The target is a DUF86 domain-containing protein from Acetobacteraceae.

Target sequence: MIVCPADGPRGQLEEVRAAAEDVLAFTAEFDEADFVALPDRDRRTFRALKNALTEIGELVDGLPPDLLARHPGVDWRGWAGLRDVASRRHFGPELPRLQPTVVDELPLLIAAVAAELARAGDDRAAG

Starting minibinder: LSGVPLSPRFRKRFDKGMEIVRKSTIRNALAAGWSEEEMQAEVKKALDAFANIFLGVMKEKNDQQ

Predicted structure:
Amino acid sequence: MIVCPADGPRGQLEEVRAAAEDVLAFTAEFDEADFVALPDRDRRTFRALKNALTEIGELVDGLPPDLLARHPGVDWRGWAGLRDVASRRHFGPELPRLQPTVVDELPLLIAAVAAELARAGDDRAAG
Amino acid sequence: LSGVPLSPRFRKRFDKGMEIVRKSTIRNALAAGWSEEEMQAEVKKALDAFANIFLGVMKEKNDQQ
Repeated sequence: MIVCPADGPRGQLEEVRAAAEDVLAFTAEFDEADFVALPDRDRRTFRALKNALTEIGELVDGLPPDLLARHPGVDWRGWAGLRDVASRRHFGPELPRLQPTVVDELPLLIAAVAAELARAGDDRAAG
Repeated sequence: LSGVPLSPRFRKRFDKGMEIVRKSTIRNALAAGWSEEEMQAEVKKALDAFANIFLGVMKEKNDQQ
């Protein structure tokens, strides 16, 4: 048996996947106007989205460097930086600036996490 | 995807995500020197995994009504 999911990168990867799924679920049909309006229109979803983005930032910051290096197309620093962005008192006005992250970068994060979870289960390339 | 209508916004986002993943996977495979056969297999696997997660989100939303 490898490391317990809560203690190893598999557990962290599963949490990143769950948070990314939440971000997608909250924003799946958003256009630009939706990102602008969300903090005032639906405070509950806004706070949930803020929390999910913060979780991704915290989890990514803790992933092993060799894992990150396998996925150079992912903006790992940008994701890790979300930990600080989401703690800002005035995050609401910043949300539209994250639209490229949520729309354009999230697919790469999801794909990388899926690949690493498959790698851990299969012992494929690095065993 | 066929048989279940997606909203235009969801479909656009899904299609864009698939294109992003495909391009990144191809770029990484070329940089690693993989054969065309290995690259095509990896592209298919990456797209299947992305689609499963992306579309699974919509299924879970519908099931949690």

All structures and outcomes here are computed rather than measured, so read every effect on binding as a prediction.

When the binder's valine 57 goes to tryptophan, predicted binding gets far worse. Val57 sits on helix 2 and rests against the target's Glu21, Leu24 and Ala25, whereas Trp57 reaches only Ala25. The indole is probably too large to settle onto this stretch of target helix. The starting design remains the parent sequence, the best so far and the basis for each new step.

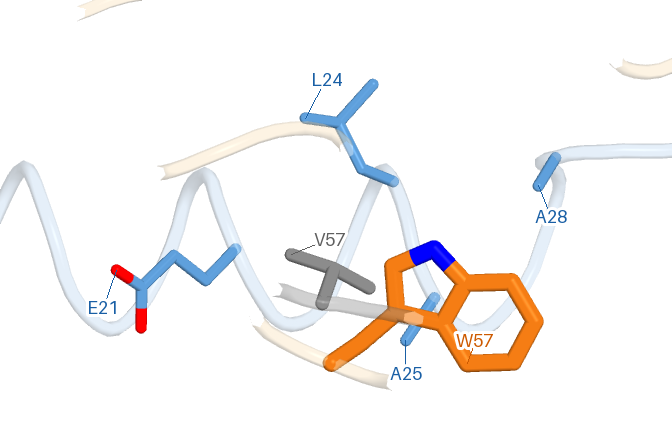
Valine 57 to tryptophan near target Glu21, Leu24 and Ala25, with the old side chain gray, the new one orange and target residues blue. The close-ups each come from a single predicted structure, whose polar contacts are dashed; only those that persist from model to model count as bonds in the text.

The predicted affinity of the arginine 13 to lysine variant comes out behind the parent sequence. From helix 1, Arg13 hydrogen bonds to the target's Thr27 side chain and the backbone of Thr27 and Val102, while lying against Val103. Lysine trades all that for a contact with target Ala28. The charge is unchanged, so the guanidinium's reach and bonding geometry seem to be what matters.

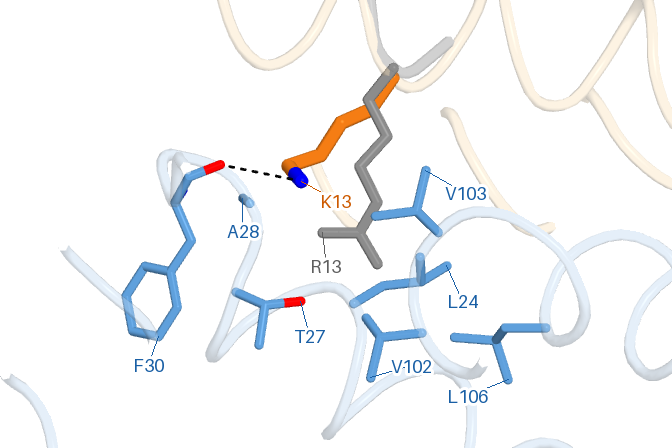
Arginine 13 to lysine, with target Thr27, Ala28, Val102 and Val103.

Following lysine 45 to phenylalanine, the modelled complex is about equally stable. Lys45 on helix 2 has no consistent partner, and the ring finds the target's Ala114, Ala115 and Ala118. Meanwhile, binder Ile20 loses touch with target Pro107, which may offset the gain. The mutation is not kept at this step.

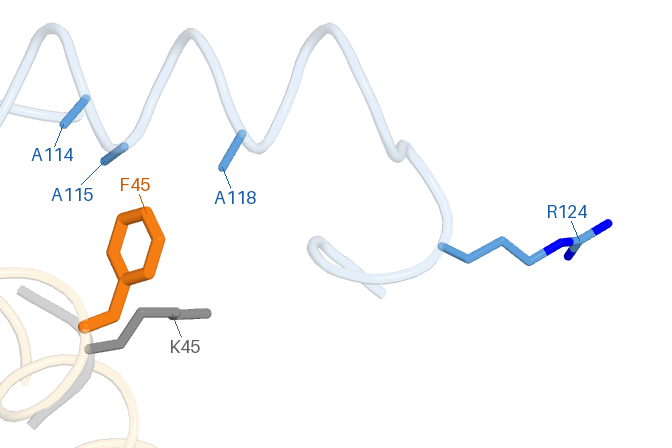
Lysine 45 to phenylalanine, with target Ala114, Ala115 and Ala118.

With lysine 16 to asparagine, predicted binding stays about where it was. Lys16 on helix 1 leans on target Val103 and forms a salt bridge with Asp104. Asparagine makes only a hydrogen bond to that aspartate, which is apparently an adequate substitute. The parent sequence keeps lysine.

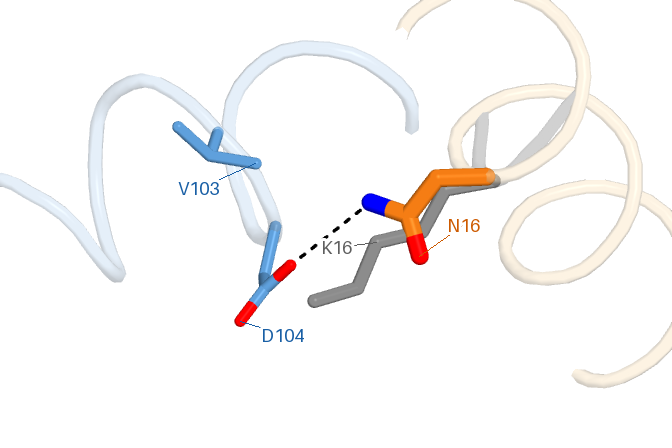
Lysine 16 to asparagine, with target Val103 and Asp104.

The computed affinity of the arginine 9 to lysine variant comes out roughly even. Arg9, on helix 1, hydrogen bonds to the backbone of target Glu29, lies against Glu29 and Asp31, and forms salt bridges with Asp31 and Asp34. Lysine retains only the Glu29 packing and the Asp31 bridge, suggesting that the full network is dispensable. Arg9 stays.

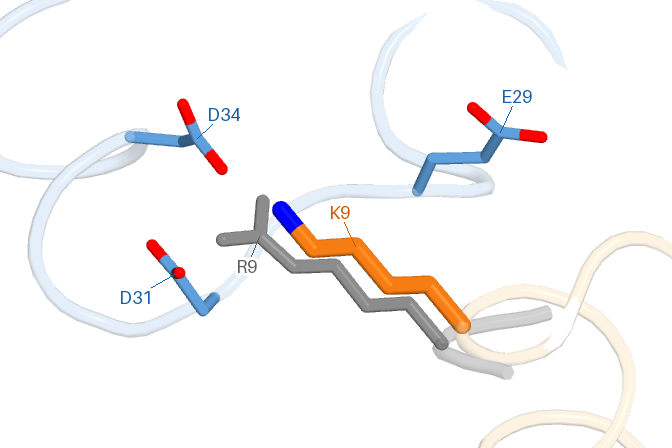
Arginine 9 to lysine, with target Glu29, Asp31 and Asp34.

After serine 7 to asparagine, arginine 13 to valine and isoleucine 20 to asparagine together, the modelled complex is far less stable. Asn7 preserves the binder loop's hydrogen bond to target Glu29, but Val13 gives up the arginine's network and touches only target Ala28. On helix 1, Asn20 swaps packing against target Asp104, Pro107 and Leu108 for a hydrogen bond to the Asp104 backbone. Binder Val21 and Ser24 pick up target Leu108. Losing Arg13 probably contributes, given the lysine result there, though this step cannot apportion the damage.

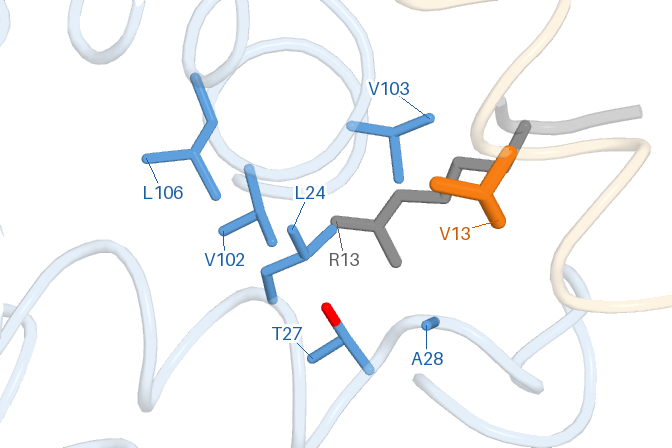
Arginine 13 to valine, with target Thr27, Ala28, Val102 and Val103.

As for arginine 9 to tyrosine, predicted binding gets worse. The ring still lies against target Glu29 and Asp31, without the hydrogen bond or salt bridges, and binder Ile20 loses target Pro107. Since lysine sheds part of that network harmlessly, the trouble may be a bulky aromatic group sitting poorly on an acidic loop.

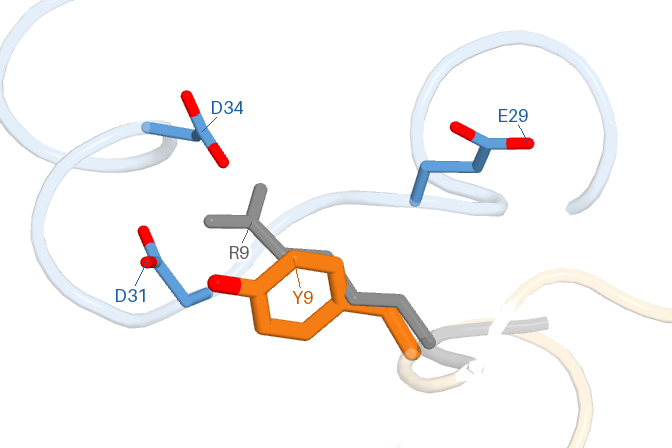
Arginine 9 to tyrosine, with target Glu29, Asp31 and Asp34.

A variant combining asparagine 28 to isoleucine, lysine 45 to phenylalanine and alanine 46 to methionine comes out ahead in predicted affinity. Ile28 on helix 1 settles against target Pro72, which asparagine only grazes. On helix 2, two previously unengaged positions join in: Phe45 meets target Ala115, Ala118 and Arg119, and Met46 covers Ala111 and Ala115. Small alanines plausibly leave room for large hydrophobic partners. Phe45 alone makes little difference, so the gain seems to need at least one of the others. All three enter the parent sequence.

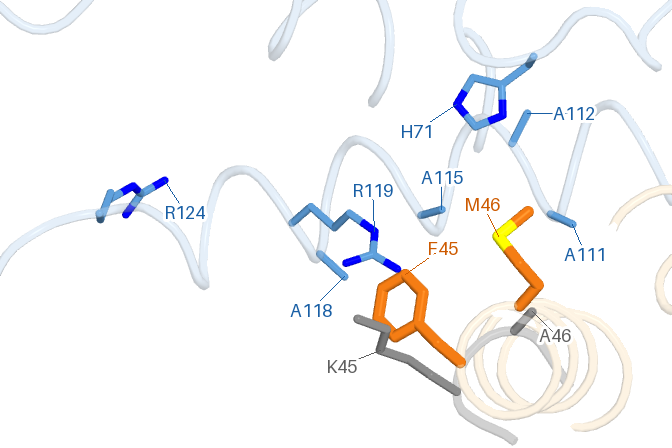
Lysine 45 to phenylalanine and alanine 46 to methionine, with target Ala111, Ala115, Ala118 and Arg119.

With arginine 9 to tyrosine, valine 21 to alanine and valine 57 to isoleucine, predicted binding gets far worse. The binder can no longer be placed reliably, so there are no new contacts to interpret. Tyr9 is already unfavorable alone, and trimming Val21 on helix 1 could weaken its hold on target Pro107 and Ala111, but each mutation's share is unknown.

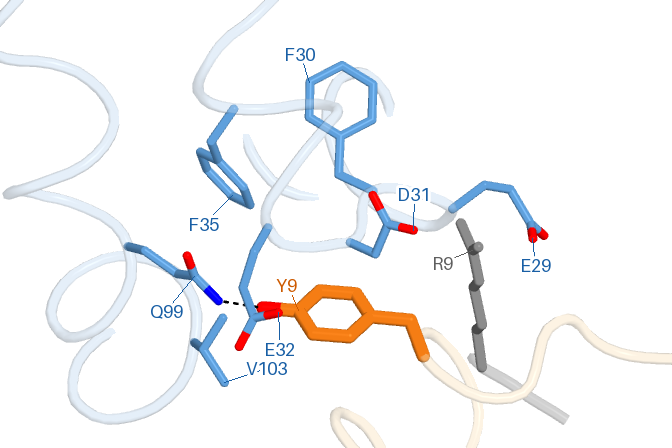
Arginine 9 to tyrosine, with target Glu29, Phe30 and Asp31.

Following glycine 17 to phenylalanine, glutamate 42 to tryptophan and alanine 49 to isoleucine, the complex is predicted to be much less stable. Gly17 on helix 1 only skims target Pro107, while Phe17 reaches Leu24, Leu106 and Pro107. On helix 2, Trp42 exchanges a salt bridge with target Arg119 for contact with Ala111 and Ala115, and position 49 stays on target Ala114. Despite further gains elsewhere, binder Val21 loses target Pro107 and Ala111, and binder Arg9 stops packing against target Asp31. The added bulk may disrupt an already close fit.

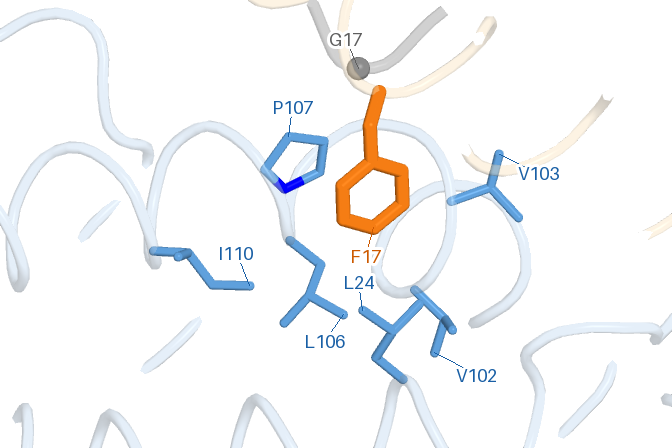
Glycine 17 to phenylalanine, with target Leu24, Leu106 and Pro107.

The expected affinity of the valine 21 to lysine variant falls far behind the parent sequence. No dependable binding arrangement emerges. Valine sits against the target's nonpolar Pro107 and Ala111, and a long, charged side chain would likely be costly to bury there.

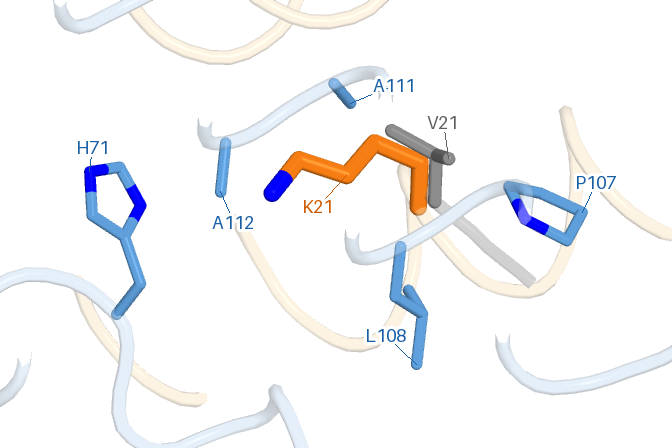
Valine 21 to lysine, with target Pro107, Leu108 and Ala111.

After phenylalanine 45 to tryptophan, the modelled complex is about as stable as before. Tryptophan keeps target Ala118 but lets go of Ala115 and Arg119. This position seems forgiving about exactly what it covers, and Phe45 stays.

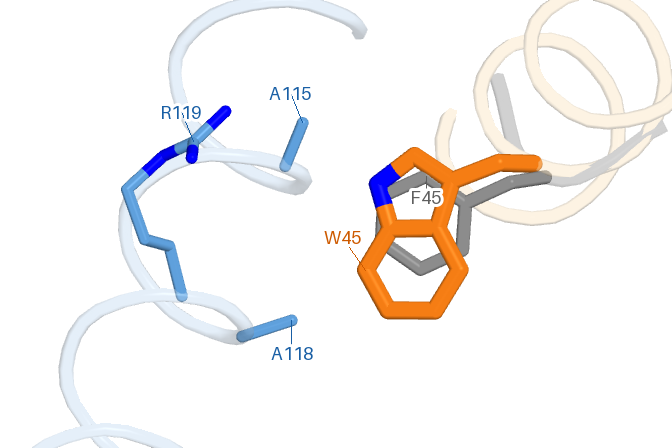
Phenylalanine 45 to tryptophan, with target Ala115, Ala118 and Arg119.

When it comes to valine 21 to serine, predicted binding gets worse. Serine only brushes target Leu108 and Ala111, in place of valine's firm contact with Pro107 and Ala111. The penalty is milder than with lysine, consistent with a hydrophobic site that tolerates a small polar group better than a long, charged one.

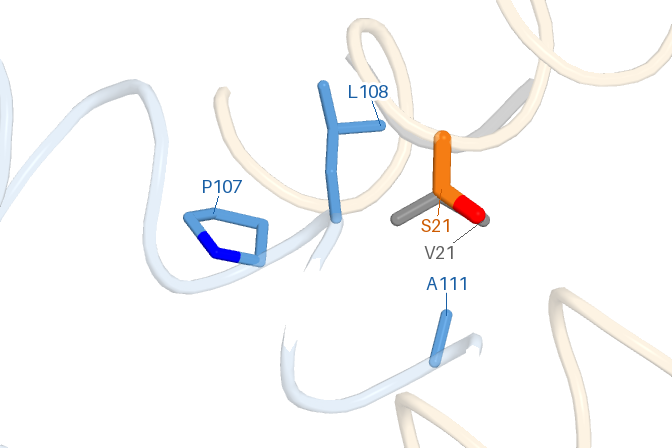
Valine 21 to serine, with target Pro107, Leu108 and Ala111.

The arginine 9 to valine variant comes out about even in computed affinity. Valine touches target Glu29 and makes none of arginine's polar interactions. Those salt bridges therefore look optional, and tyrosine's penalty more likely reflects its size or shape than lost charge. The parent sequence is unchanged.

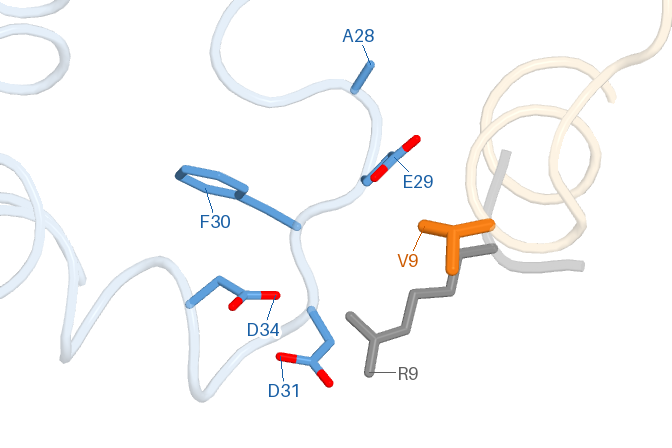
Arginine 9 to valine, with target Glu29, Asp31 and Asp34.

Following isoleucine 53 to valine, the modelled complex is more stable. This helix 2 residue keeps its contacts with target Arg17, Glu21 and Ile110 and drops Ala114. The contacts alone don't explain the gain, though a shorter side chain may let the helices sit together more comfortably. Val53 is carried forward.

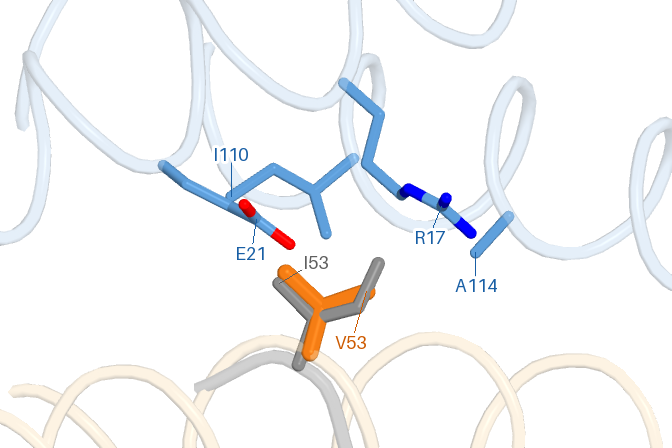
Isoleucine 53 to valine, with target Arg17, Glu21, Ile110 and Ala114.

With phenylalanine 10 to alanine, predicted binding gets better. Phe10 on helix 1 rests on target Ala28, whereas alanine makes only glancing contact with Ala28 and Glu29. Binder Val53 also loses target Arg17. Nothing in these contacts accounts for the improvement; perhaps the ring crowds the target's loop. Ala10 joins the parent sequence.

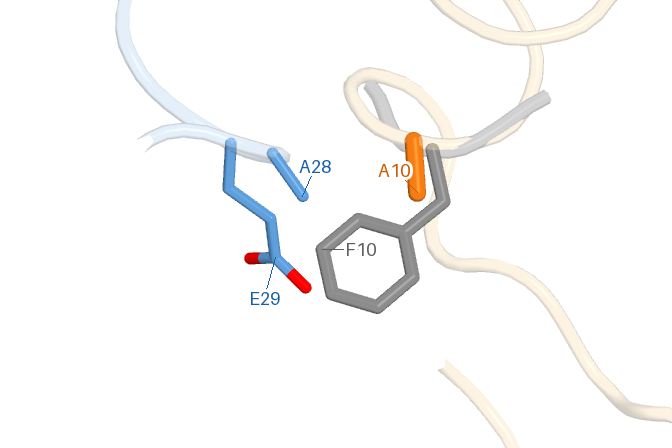
Phenylalanine 10 to alanine, with target Ala28 and Glu29.

Set against that parent sequence, the valine 53 to tryptophan variant comes out behind in predicted affinity. Tryptophan keeps target Glu21 and Ile110 and adds Ala20, Leu24 and Leu106, while binder Arg13 gains target Leu24 and Ala28. However, binder Lys16 loses target Val103, and binder Glu42 and Phe45 both lose target Arg119. A large ring here may shift the binder, buying local contact at the expense of the wider fit.

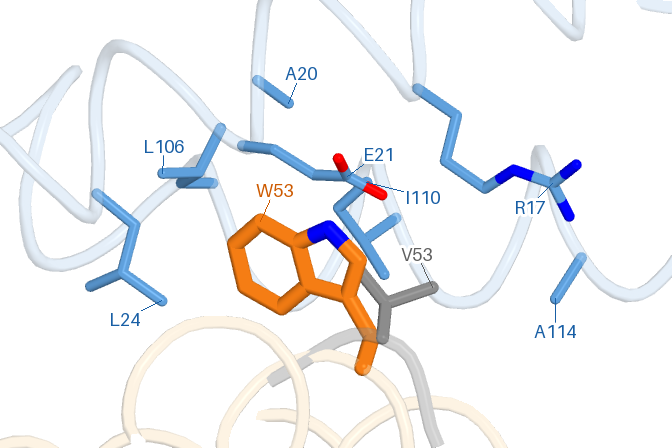
Valine 53 to tryptophan, with target Ala20, Glu21, Leu24, Leu106 and Ile110.

After isoleucine 20 to lysine, methionine 46 to alanine and lysine 59 to arginine, the modelled complex is less stable. Lys20 still lies against target Asp104 and Leu108, and position 59 on helix 2 has no lasting target contact either way. Ala46 hardly reaches target Ala111 and leaves Ala115. Nearby, binder Glu42 and Phe45 lose target Arg119, and binder Ala49 loses target Ala114. That pattern points toward the missing methionine, although the mutation is not tested alone.

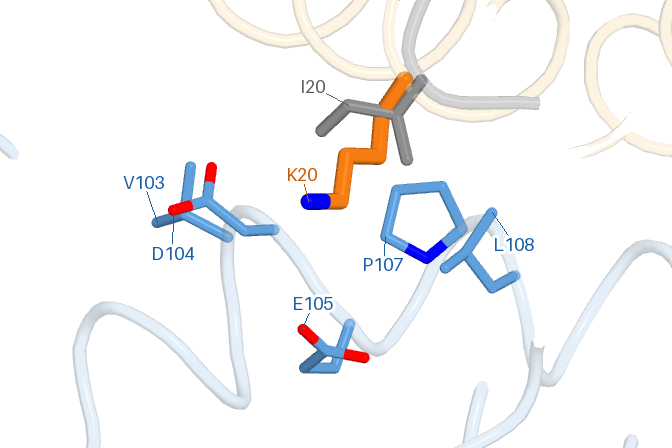
Isoleucine 20 to lysine, with target Asp104, Pro107 and Leu108.

For methionine 46 to leucine, predicted binding stays roughly where it was. Leucine holds on to target Ala111 but not Ala115, suggesting that another sizeable aliphatic side chain can do much the same job. Met46 is retained.

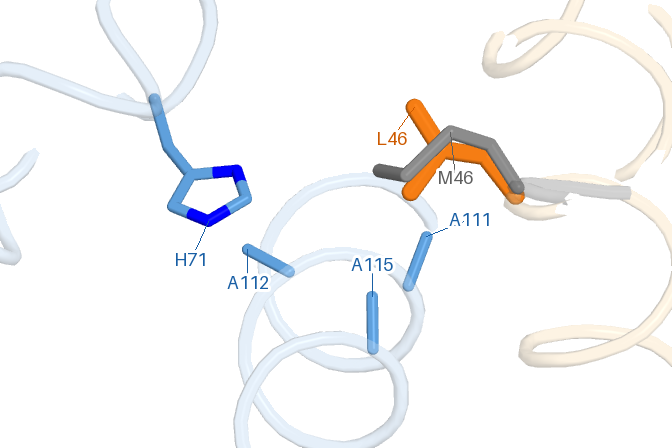
Methionine 46 to leucine, with target Ala111 and Ala115.

The best design overall carries phenylalanine 10 to alanine, asparagine 28 to isoleucine, lysine 45 to phenylalanine, alanine 46 to methionine and isoleucine 53 to valine. It is predicted to bind far better than the start, with a confidently modelled interface.

Final sequence: LSGVPLSPRARKRFDKGMEIVRKSTIRIALAAGWSEEEMQAEVKFMLDAFANVFLGVMKEKNDQQ

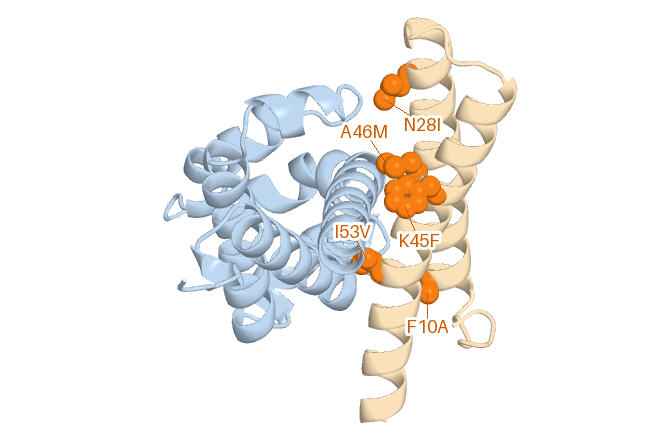
The whole final complex, with the target pale blue, the binder pale orange and side chains that differ from the start as orange spheres.

For this target, the predictions favor a binder with arginine at 13, hydrogen bonding to target Thr27 and Val102, and compact hydrophobic residues along both helices. Valine is the best option tried at binder position 21, against target Pro107 and Ala111; at 53, against Glu21 and Ile110; and at 57, against Glu21, Leu24 and Ala25. Alanine is preferred over phenylalanine at 10. The binder's Phe50 and Phe54 also line the interface, though neither is varied.

The predictions also favor extending hydrophobic coverage toward target Pro72 and the alanine-rich surface from Ala111 to Ala118. Binder Ile28, Phe45 and Met46 do this as a group, with tryptophan acceptable at 45 and leucine at 46. The salt bridges from binder positions 9 and 16 look replaceable. The things to avoid are replacing Arg13, putting polar or charged residues at 21, using tyrosine at 9 or tryptophan at 53 or 57, and enlarging 17, 42 and 49 together. Where the helices already meet closely, the models tend to prefer a side chain that fits over one that touches more of the target.